# Redesigning a minibinder against SsrA-binding protein

The target is SsrA-binding protein from Cereibacter sphaeroides.

Target sequence: MAKHSDPNSKLIAENRRARFDYFIEEEIEAGIMLLGSEVKSLRQGGSNIGESYASVEEGELWLINGYIAPYLQAKTWGHEERRKRKLLVSRRELARLWTATAREGMTIVPIRMYFNDRGIVKLKIGIAKGKKLSDKRETSAKRDWSREKQRLLKQNS

Starting binder sequence: DEDVDLAVDMIFDEYDDPRDFFEDFGIDVDVSDLDEDELRDKIREVLSEDGELYREGDYLVFQYDGVAIAFPLSQ

A model of the two together, with the target as the first chain:
């Protein structure tokens, strides 16, 4: 039995606006190709993905503009804080992500970065549609309707 | 394999304690009592048998269980 989505995993960074700005239709757990200095920095908790996005480019998946704080004790090389980083998914997942972005007009949004239960850095990404003005009004109306429906049910029960 | 030998050397250069390599990849093996030669042999075994070691651009990359760490190649 796999426990890879353990709720006790250690959060590194969260994109708190992802669900406000997007309808998230699918979630995929990805690995990240990191430099050694970046792994050390992440263990100190220095990351931000709130301004980042993911993109399929030339048959590979990339995290763009993700922030990892510099690791000042690097013995050989440090890292550029917002360098482009390769994301690691299965070939089937990559094909799905490509189709979603290239053919279905969707986007790939980072949701959260964390250490899993084995101490490995992972990034949860979502295949998502941006919320247009009309979509945001529909979402608000559904929320208002749900509250009003609850009030009506209470009165009539 | 020359890339395996290179990666072992780079791990020893990069890490203050090369045992931390196993933690970074979540490899559950007891290395606390290994001397340096034994540790080098264990790292070599992991690099060659348990994961994927490959070159990408100016980096030597080790990938294991969906995580990858890149080591810059010296010129």
């Amino acid at each position: 039995m796999a426990k890879h989505s353990d709720p006790n995993s250690k959060l590194i960074a969260e994109n708190r606006r992802a669900r406000f700005d997007y309808f998230i239709e699918e979630e995929i757990e990805a690995g990240i190709m990191l430099l050694g200095s970046e792994v050390k920095s992440l263990r100190q908790g220095g990351s931000n993905i709130g301004e980042s996005y993911a993109s399929v480019e030339e048959g590979e998946l990339w995290l763009i503009n993700g922030y990892i704080a510099p690791y000042l004790q690097a013995k050989t090389w440090g890292h550029e804080e917002r360098r482009k980083r390769k994301l690691l998914v299965s070939r089937r997942e990559l094909a799905r992500l490509w189709t979603a972005t290239a053919r279905e007009g969707m986007t790939i949004v980072p949701i959260r970065m964390y250490f899993n239960d084995r101490g490995i850095v992972k990034l949860k990404i979502g295949i998502a549609k941006g919320k247009k003005l009309s979509d945001k009004r529909e979402t608000s109306a559904k929320r208002d309707w749900s509250r009003e429906k609850q009030r009506l049910l209470k009165q009539n029960s | 394999d020359e890339d395996v030998d290179l990666a072992v050397d780079m791990i020893f250069d990069e890490y203050d304690d090369p045992r931390d390599f196993f933690e970074d990849f979540g490899i559950d093996v007891d290395v606390s009592d290994l001397d340096e030669d034994e540790l080098r042999d264990k790292i070599r075994e992991v690099l060659s048998e348990d994961g994927e070691l490959y070159r990408e651009g100016d980096y030597l990359v080790f990938q294991y269980d969906g995580v990858a760490i890149a080591f810059p190649l010296s010129q």

All structures and binding outcomes here are computed predictions, not laboratory measurements.

## Round 1: Positions 63 and 70

The binder takes two changes, glutamine 63 to tyrosine and alanine 70 to isoleucine. Gln63 rests against target Leu88, while Ala70 pairs with target Leu34 through a backbone hydrogen bond.

Once these changes are introduced, the design becomes a weaker binder in the prediction, so the starting sequence remains the baseline. The variant cannot be placed reliably on the target. Larger side chains may crowd the interface, but neither change can be blamed alone.

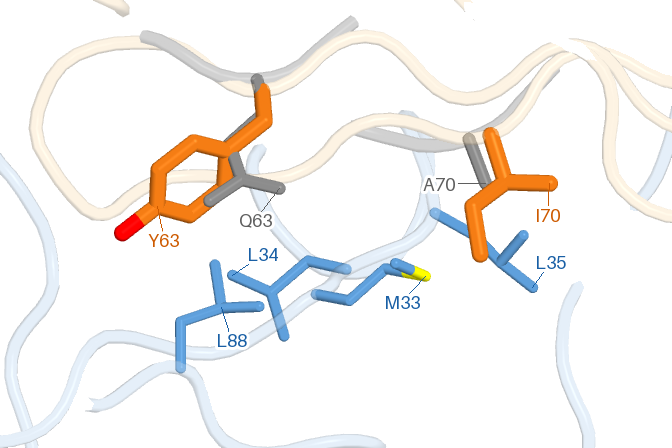
Glutamine 63 to tyrosine and alanine 70 to isoleucine are overlaid on the earlier pose, with old side chains gray, new ones orange, and target Met33, Leu34, Leu35 and Leu88 blue. Throughout, dashed lines are the polar contacts of just the one model drawn; some don't hold up in repeat predictions, and the text doesn't count them.

## Round 2: Positions 63 and 69

This round changes glutamine 63 to alanine and isoleucine 69 to asparagine. The original strand residues lie against target Leu88 and Val39, respectively.

Compared with the baseline, the pair produces looser predicted binding and is dropped. No dependable bound arrangement emerges. Shortening one side chain and making the other polar could each cost packing.

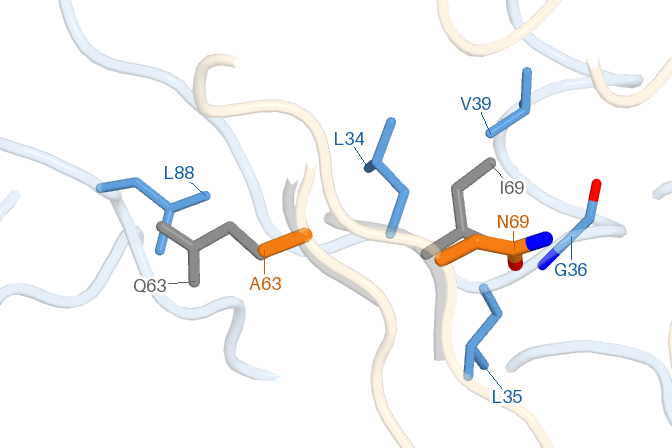
Glutamine 63 to alanine and isoleucine 69 to asparagine are overlaid on the earlier pose, near target Leu34, Val39 and Leu88.

## Round 3: Position 24

The change is aspartate 24 to tryptophan, in the binder's second helix. Asp24 touches target Val39 and forms a salt bridge with target Arg43.

The model suggests that this leaves affinity about where it was, and the baseline stands. Trp24 gives up the salt bridge and covers target Gly36 and Val39. Binder Tyr15 and Asp20 gain contacts while binder Glu14 and Ile69 lose some, so the effects may cancel.

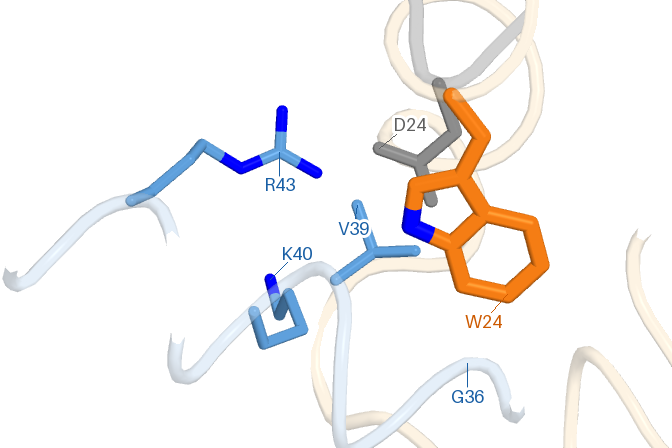
Aspartate 24 to tryptophan is shown with target Gly36, Val39, Lys40 and Arg43.

## Round 4: Positions 10 and 23

The changes are methionine 10 to lysine in the binder's first helix and glutamate 23 to arginine in its second. Met10 has no lasting target contact, and Glu23 only grazes target Arg43 and Gly119.

The model says the pair strengthens the interface, making this the new baseline. Lys10 also lacks a stable contact, Arg23 lies against target Arg43 despite their shared positive charge, and binder Pro72 loses its packing against target Trp77. These contacts do not explain the gain.

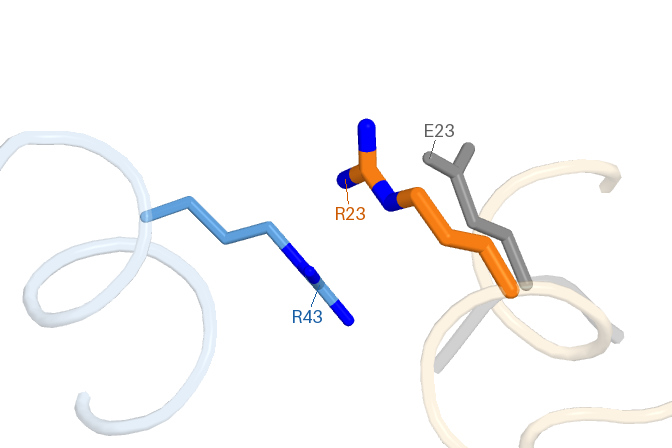
Glutamate 23 to arginine is shown beside target Arg43.

## Round 5: Positions 25 and 70

Next come phenylalanine 25 to methionine and alanine 70 to leucine. In the binder's second helix, Phe25 brushes target Arg118 and Ile120. In its third strand, Ala70 offers only the backbone bond to target Leu34.

Carrying both changes, the binder forms a stronger predicted interaction than the baseline does, and both are kept. Met25 remains peripheral, whereas Leu70 retains the backbone bond and settles against target Met33, Leu34 and Leu35. Covering this hydrophobic stretch is a plausible benefit, though the two changes are not tested separately.

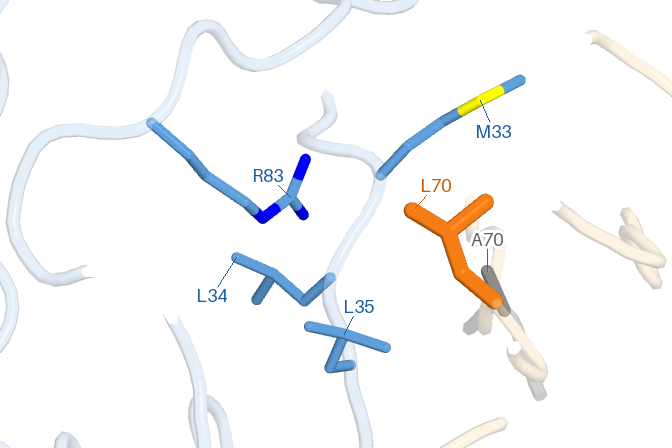
Alanine 70 to leucine is shown with target Met33, Leu34, Leu35 and Arg83.

## Round 6: Position 69

The same strand now takes isoleucine 69 to leucine. In this baseline, Ile69 only skims target Leu34 and Val39.

In the model, the change appears to leave the binder better at binding the target, and it joins the baseline. Leu69 lightly touches the same residues, along with target Leu35 and Gly36. Moving the side chain's branch away from the backbone may ease the fit while preserving size and hydrophobicity.

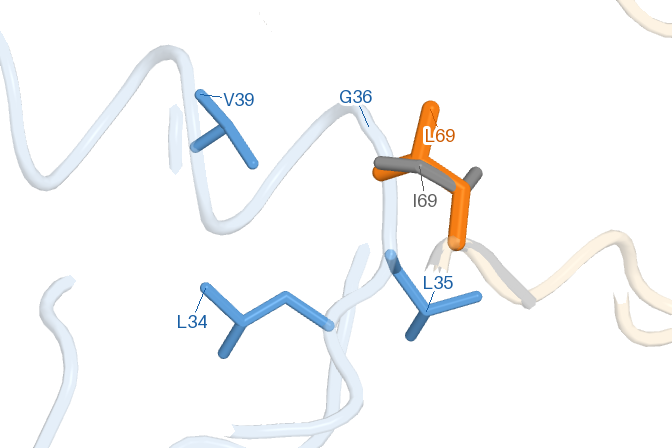
Isoleucine 69 to leucine is shown with target Leu34, Leu35, Gly36 and Val39.

## Round 7: Position 69

Changing leucine 69 to tyrosine replaces the binder side chain that grazes target Leu34, Leu35, Gly36 and Val39.

Once tyrosine is introduced, the design is predicted to become a much weaker binder, so leucine stays. Tyr69 presses against target Gly36. Because glycine has no side chain, the ring meets the target's backbone, where there may be little room for it.

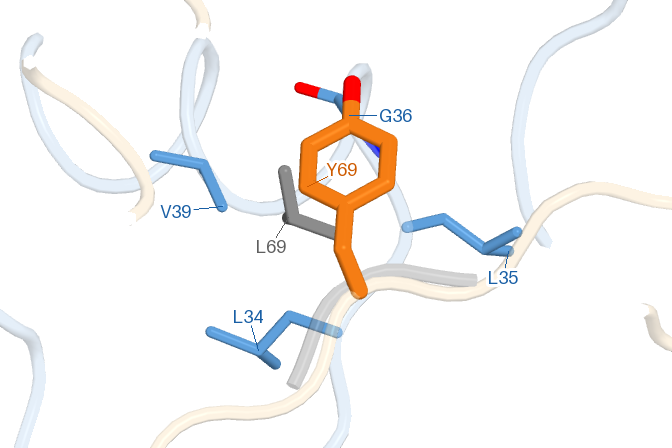
Leucine 69 to tyrosine is shown with target Leu34, Leu35, Gly36 and Val39.

## Round 8: Position 67

The change is valine 67 to alanine, where the binder's third strand rests on target Ile120.

Against the baseline, alanine produces tighter modelled binding and is carried forward. Ala67 still meets target Ile120. Binder Gln63 regains packing against target Leu88, and binder Gly66 adds a backbone hydrogen bond to target Lys122. The smaller side chain probably lets its neighbours approach more closely.

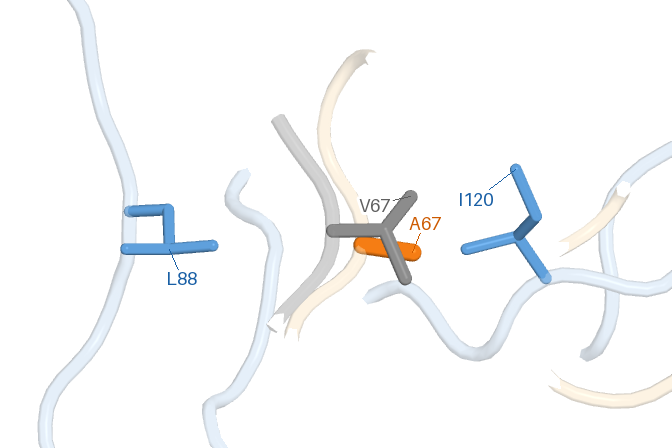
Valine 67 to alanine is shown with target Leu88 and Ile120.

## Round 9: Positions 66 and 70

This round combines glycine 66 to alanine with leucine 70 to arginine. Gly66, in a binder loop, bonds through its backbone to target Lys122, and Leu70 covers target Met33, Leu34 and Leu35.

The model suggests that the pair leaves affinity far lower than before, and neither change is kept. The binder's placement becomes uncertain. A charge on the hydrophobic stretch could be costly, as could losing glycine's flexibility in the loop.

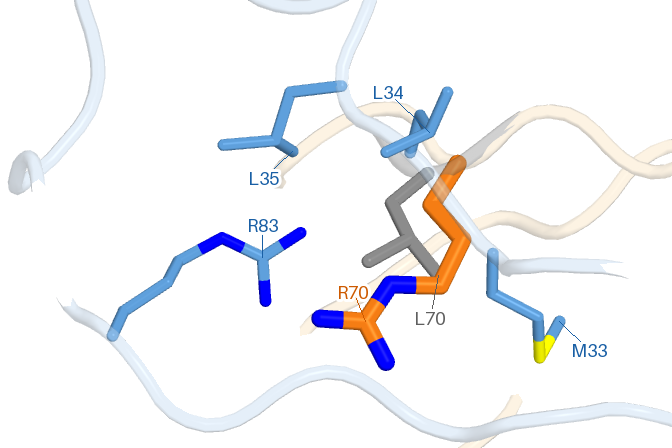
Leucine 70 to arginine is shown with target Met33, Leu34, Leu35 and Arg83.

## Round 10: Position 64

Changing tyrosine 64 to phenylalanine removes a hydroxyl group from the binder's second strand. Tyr64 makes only glancing contact with target Arg118.

The model says the interface stays about as strong, and the baseline retains tyrosine. Phe64 has no persistent target contact, which suggests that the hydroxyl contributes little.

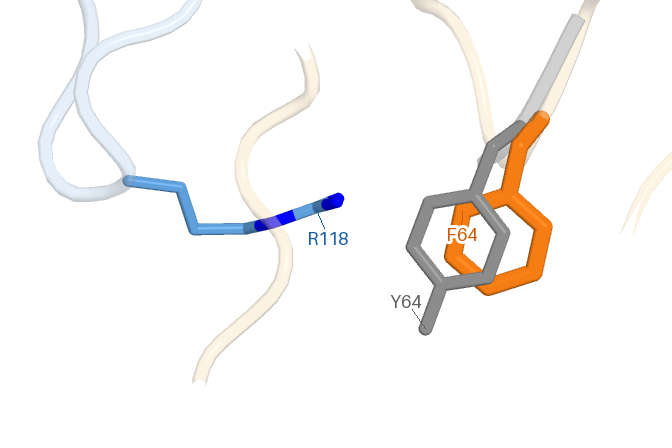
Tyrosine 64 to phenylalanine is shown near target Arg118.

## Round 11: Position 69

Here the change is leucine 69 to phenylalanine, at the binder's light contact with target Leu34, Leu35, Gly36 and Val39.

In this model, phenylalanine appears to leave the binder far worse at binding, and it is discarded. Phe69 leans on target Gly36, and binder Gln63 loses its packing against target Leu88. Since tyrosine fares similarly, the likely problem is the bulky ring, with or without a hydroxyl.

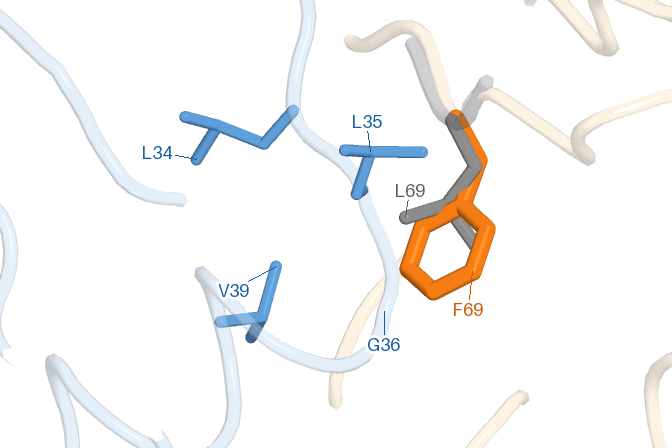
Leucine 69 to phenylalanine is shown with target Leu34, Leu35, Gly36 and Val39.

## Round 12: Position 26

The change is glycine 26 to proline, in a binder loop. The backbone of Gly26 forms a hydrogen bond with target Arg118.

Carrying proline, the binder forms a weaker computed interaction than the baseline, so glycine remains. Pro26 preserves the bond and adds packing against target Arg118 and Ile120, but binder Glu14 loses its salt bridge to target Lys40. Proline's rigid ring may strain the loop enough to outweigh the added contact.

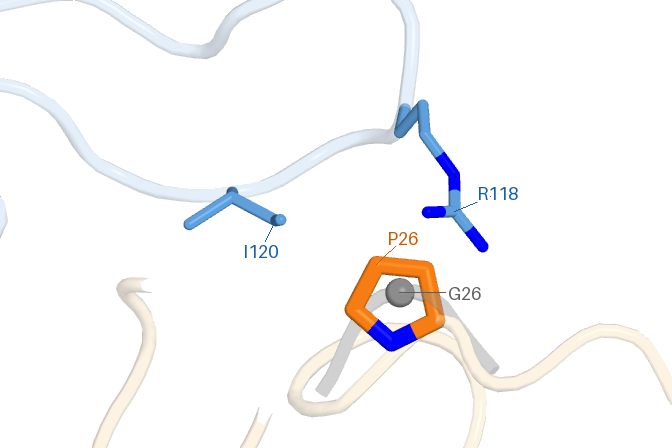
Glycine 26 to proline is shown with target Arg118 and Ile120.

## Round 13: Position 14

The binder's first helix takes glutamate 14 to tryptophan. Glu14 sits against target Gly36, hydrogen bonds to the backbone of target Ser37, and holds target Lys40 through a backbone hydrogen bond and a salt bridge.

Once tryptophan is introduced, predicted binding becomes much weaker, and the baseline is unchanged. Trp14 touches target Gly36 and Trp77 and keeps the backbone bond to target Lys40, but glutamate's other polar links disappear. Binder Asp16, Gln63 and Pro72 also lose contacts. Aromatic packing seems a poor substitute for this carboxylate.

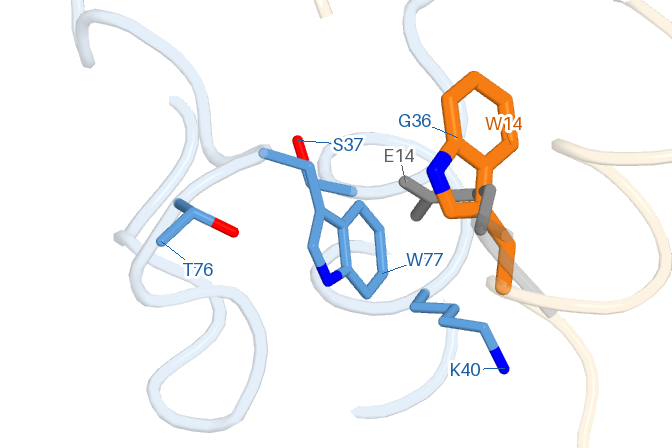
Glutamate 14 to tryptophan is shown with target Gly36, Ser37, Lys40 and Trp77.

## Round 14: Positions 13 and 70

The changes are aspartate 13 to glycine and leucine 70 to asparagine. Asp13, in the binder's first helix, brushes target Lys75 and Thr76, while Leu70 lies across target Met33, Leu34 and Leu35.

Compared with the baseline, the pair produces far looser predicted binding and is set aside. Asn70 keeps only the backbone bond to target Leu34, and Gly13 remains marginal. The salt bridges from binder Glu14 and Asp16 to target Lys40 and Lys75 vanish. Lost hydrophobic packing and a helix loosened by glycine may both contribute.

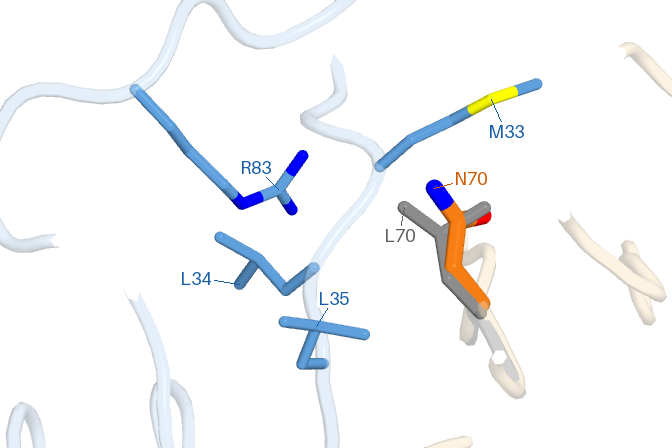
Leucine 70 to asparagine is shown with target Met33, Leu34, Leu35 and Arg83.

## Round 15: Position 72

The change is proline 72 to alanine, in the binder's third strand. In the current baseline, Pro72 nestles against target Leu35 and Trp77.

The model suggests that alanine leaves affinity much lower, so proline is retained. Ala72 makes no consistent target contact, the binder shifts, and its Glu14 loses interactions with target Gly36, Ser37 and Lys40. The proline ring probably helps seat the whole binder.

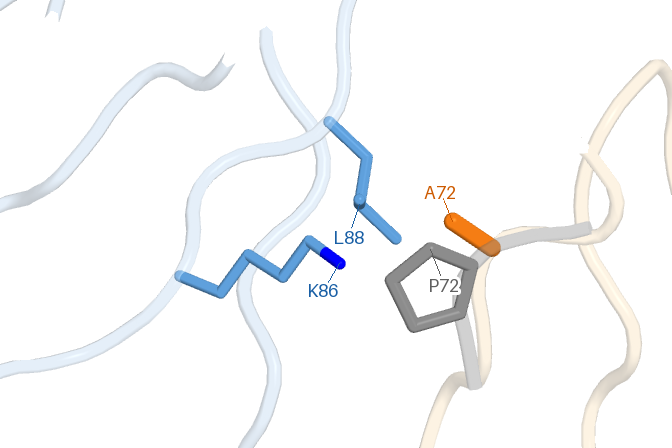
Proline 72 to alanine is shown with the old binder overlaid on the new pose, alongside target Lys86 and Leu88.

## Round 16: Position 23

Changing arginine 23 to glutamate restores the starting residue in the binder's second helix. Arg23 lies against the likewise positive target Arg43.

The model says this leaves the strength of the interface essentially intact, and the baseline keeps arginine. Glu23 contacts target Arg43 and forms a salt bridge with it, but binder Glu14 loses its links to target Gly36 and Lys40, perhaps offsetting the gain. Arginine therefore seems dispensable in this background.

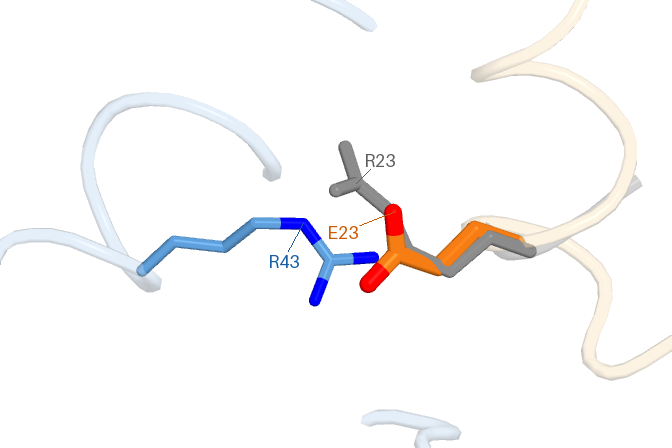
Arginine 23 to glutamate is shown beside target Arg43.

## What the target wants from a binder

The best design is the baseline set in round 8, which is predicted to bind far better than the start. It carries methionine 10 to lysine, glutamate 23 to arginine, phenylalanine 25 to methionine, valine 67 to alanine, isoleucine 69 to leucine and alanine 70 to leucine.

Final binder sequence: DEDVDLAVDKIFDEYDDPRDFFRDMGIDVDVSDLDEDELRDKIREVLSEDGELYREGDYLVFQYDGAALLFPLSQ

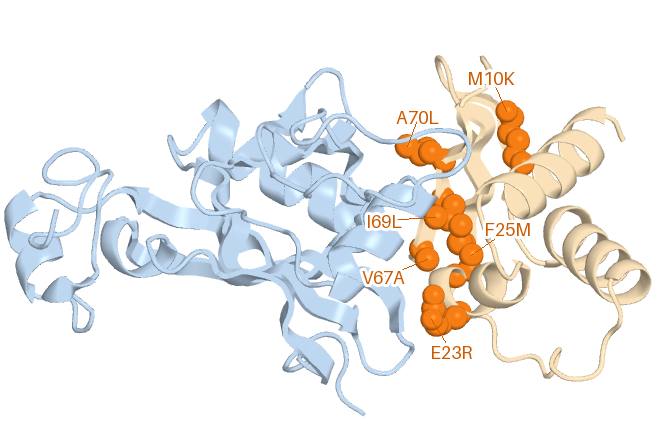
The final complex shows the target in pale blue and the binder in pale orange, with side chains that differ from the start as orange spheres.

The predictions favor a binder strand that pairs with the backbone of target Leu34 through positions 68 and 70, and carries nonpolar side chains of carefully matched size. On that strand, small Ala67 meets target Ile120, Leu69 fits lightly near target Gly36, Leu70 covers target Met33 through Leu35, and Pro72 rests against target Leu35 and Trp77.

Around this core, the modelled interface matches acidic side chains to the target's positive charges. Binder Glu14, facing target Lys40, has the clearest support. Binder Asp16, Asp24, Glu56 and Asp65 bridge to target Lys75, Arg43, Lys86 and Arg118, respectively, although position 24 also tolerates tryptophan. Binder position 23 accepts either charge.

In the binder, the predictions argue against aromatic rings at 69, tryptophan at 14, proline in place of Gly26 and alanine at 72. Polar or charged residues at 70 and replacements for Gln63 also look unfavorable, though that evidence comes only from paired changes.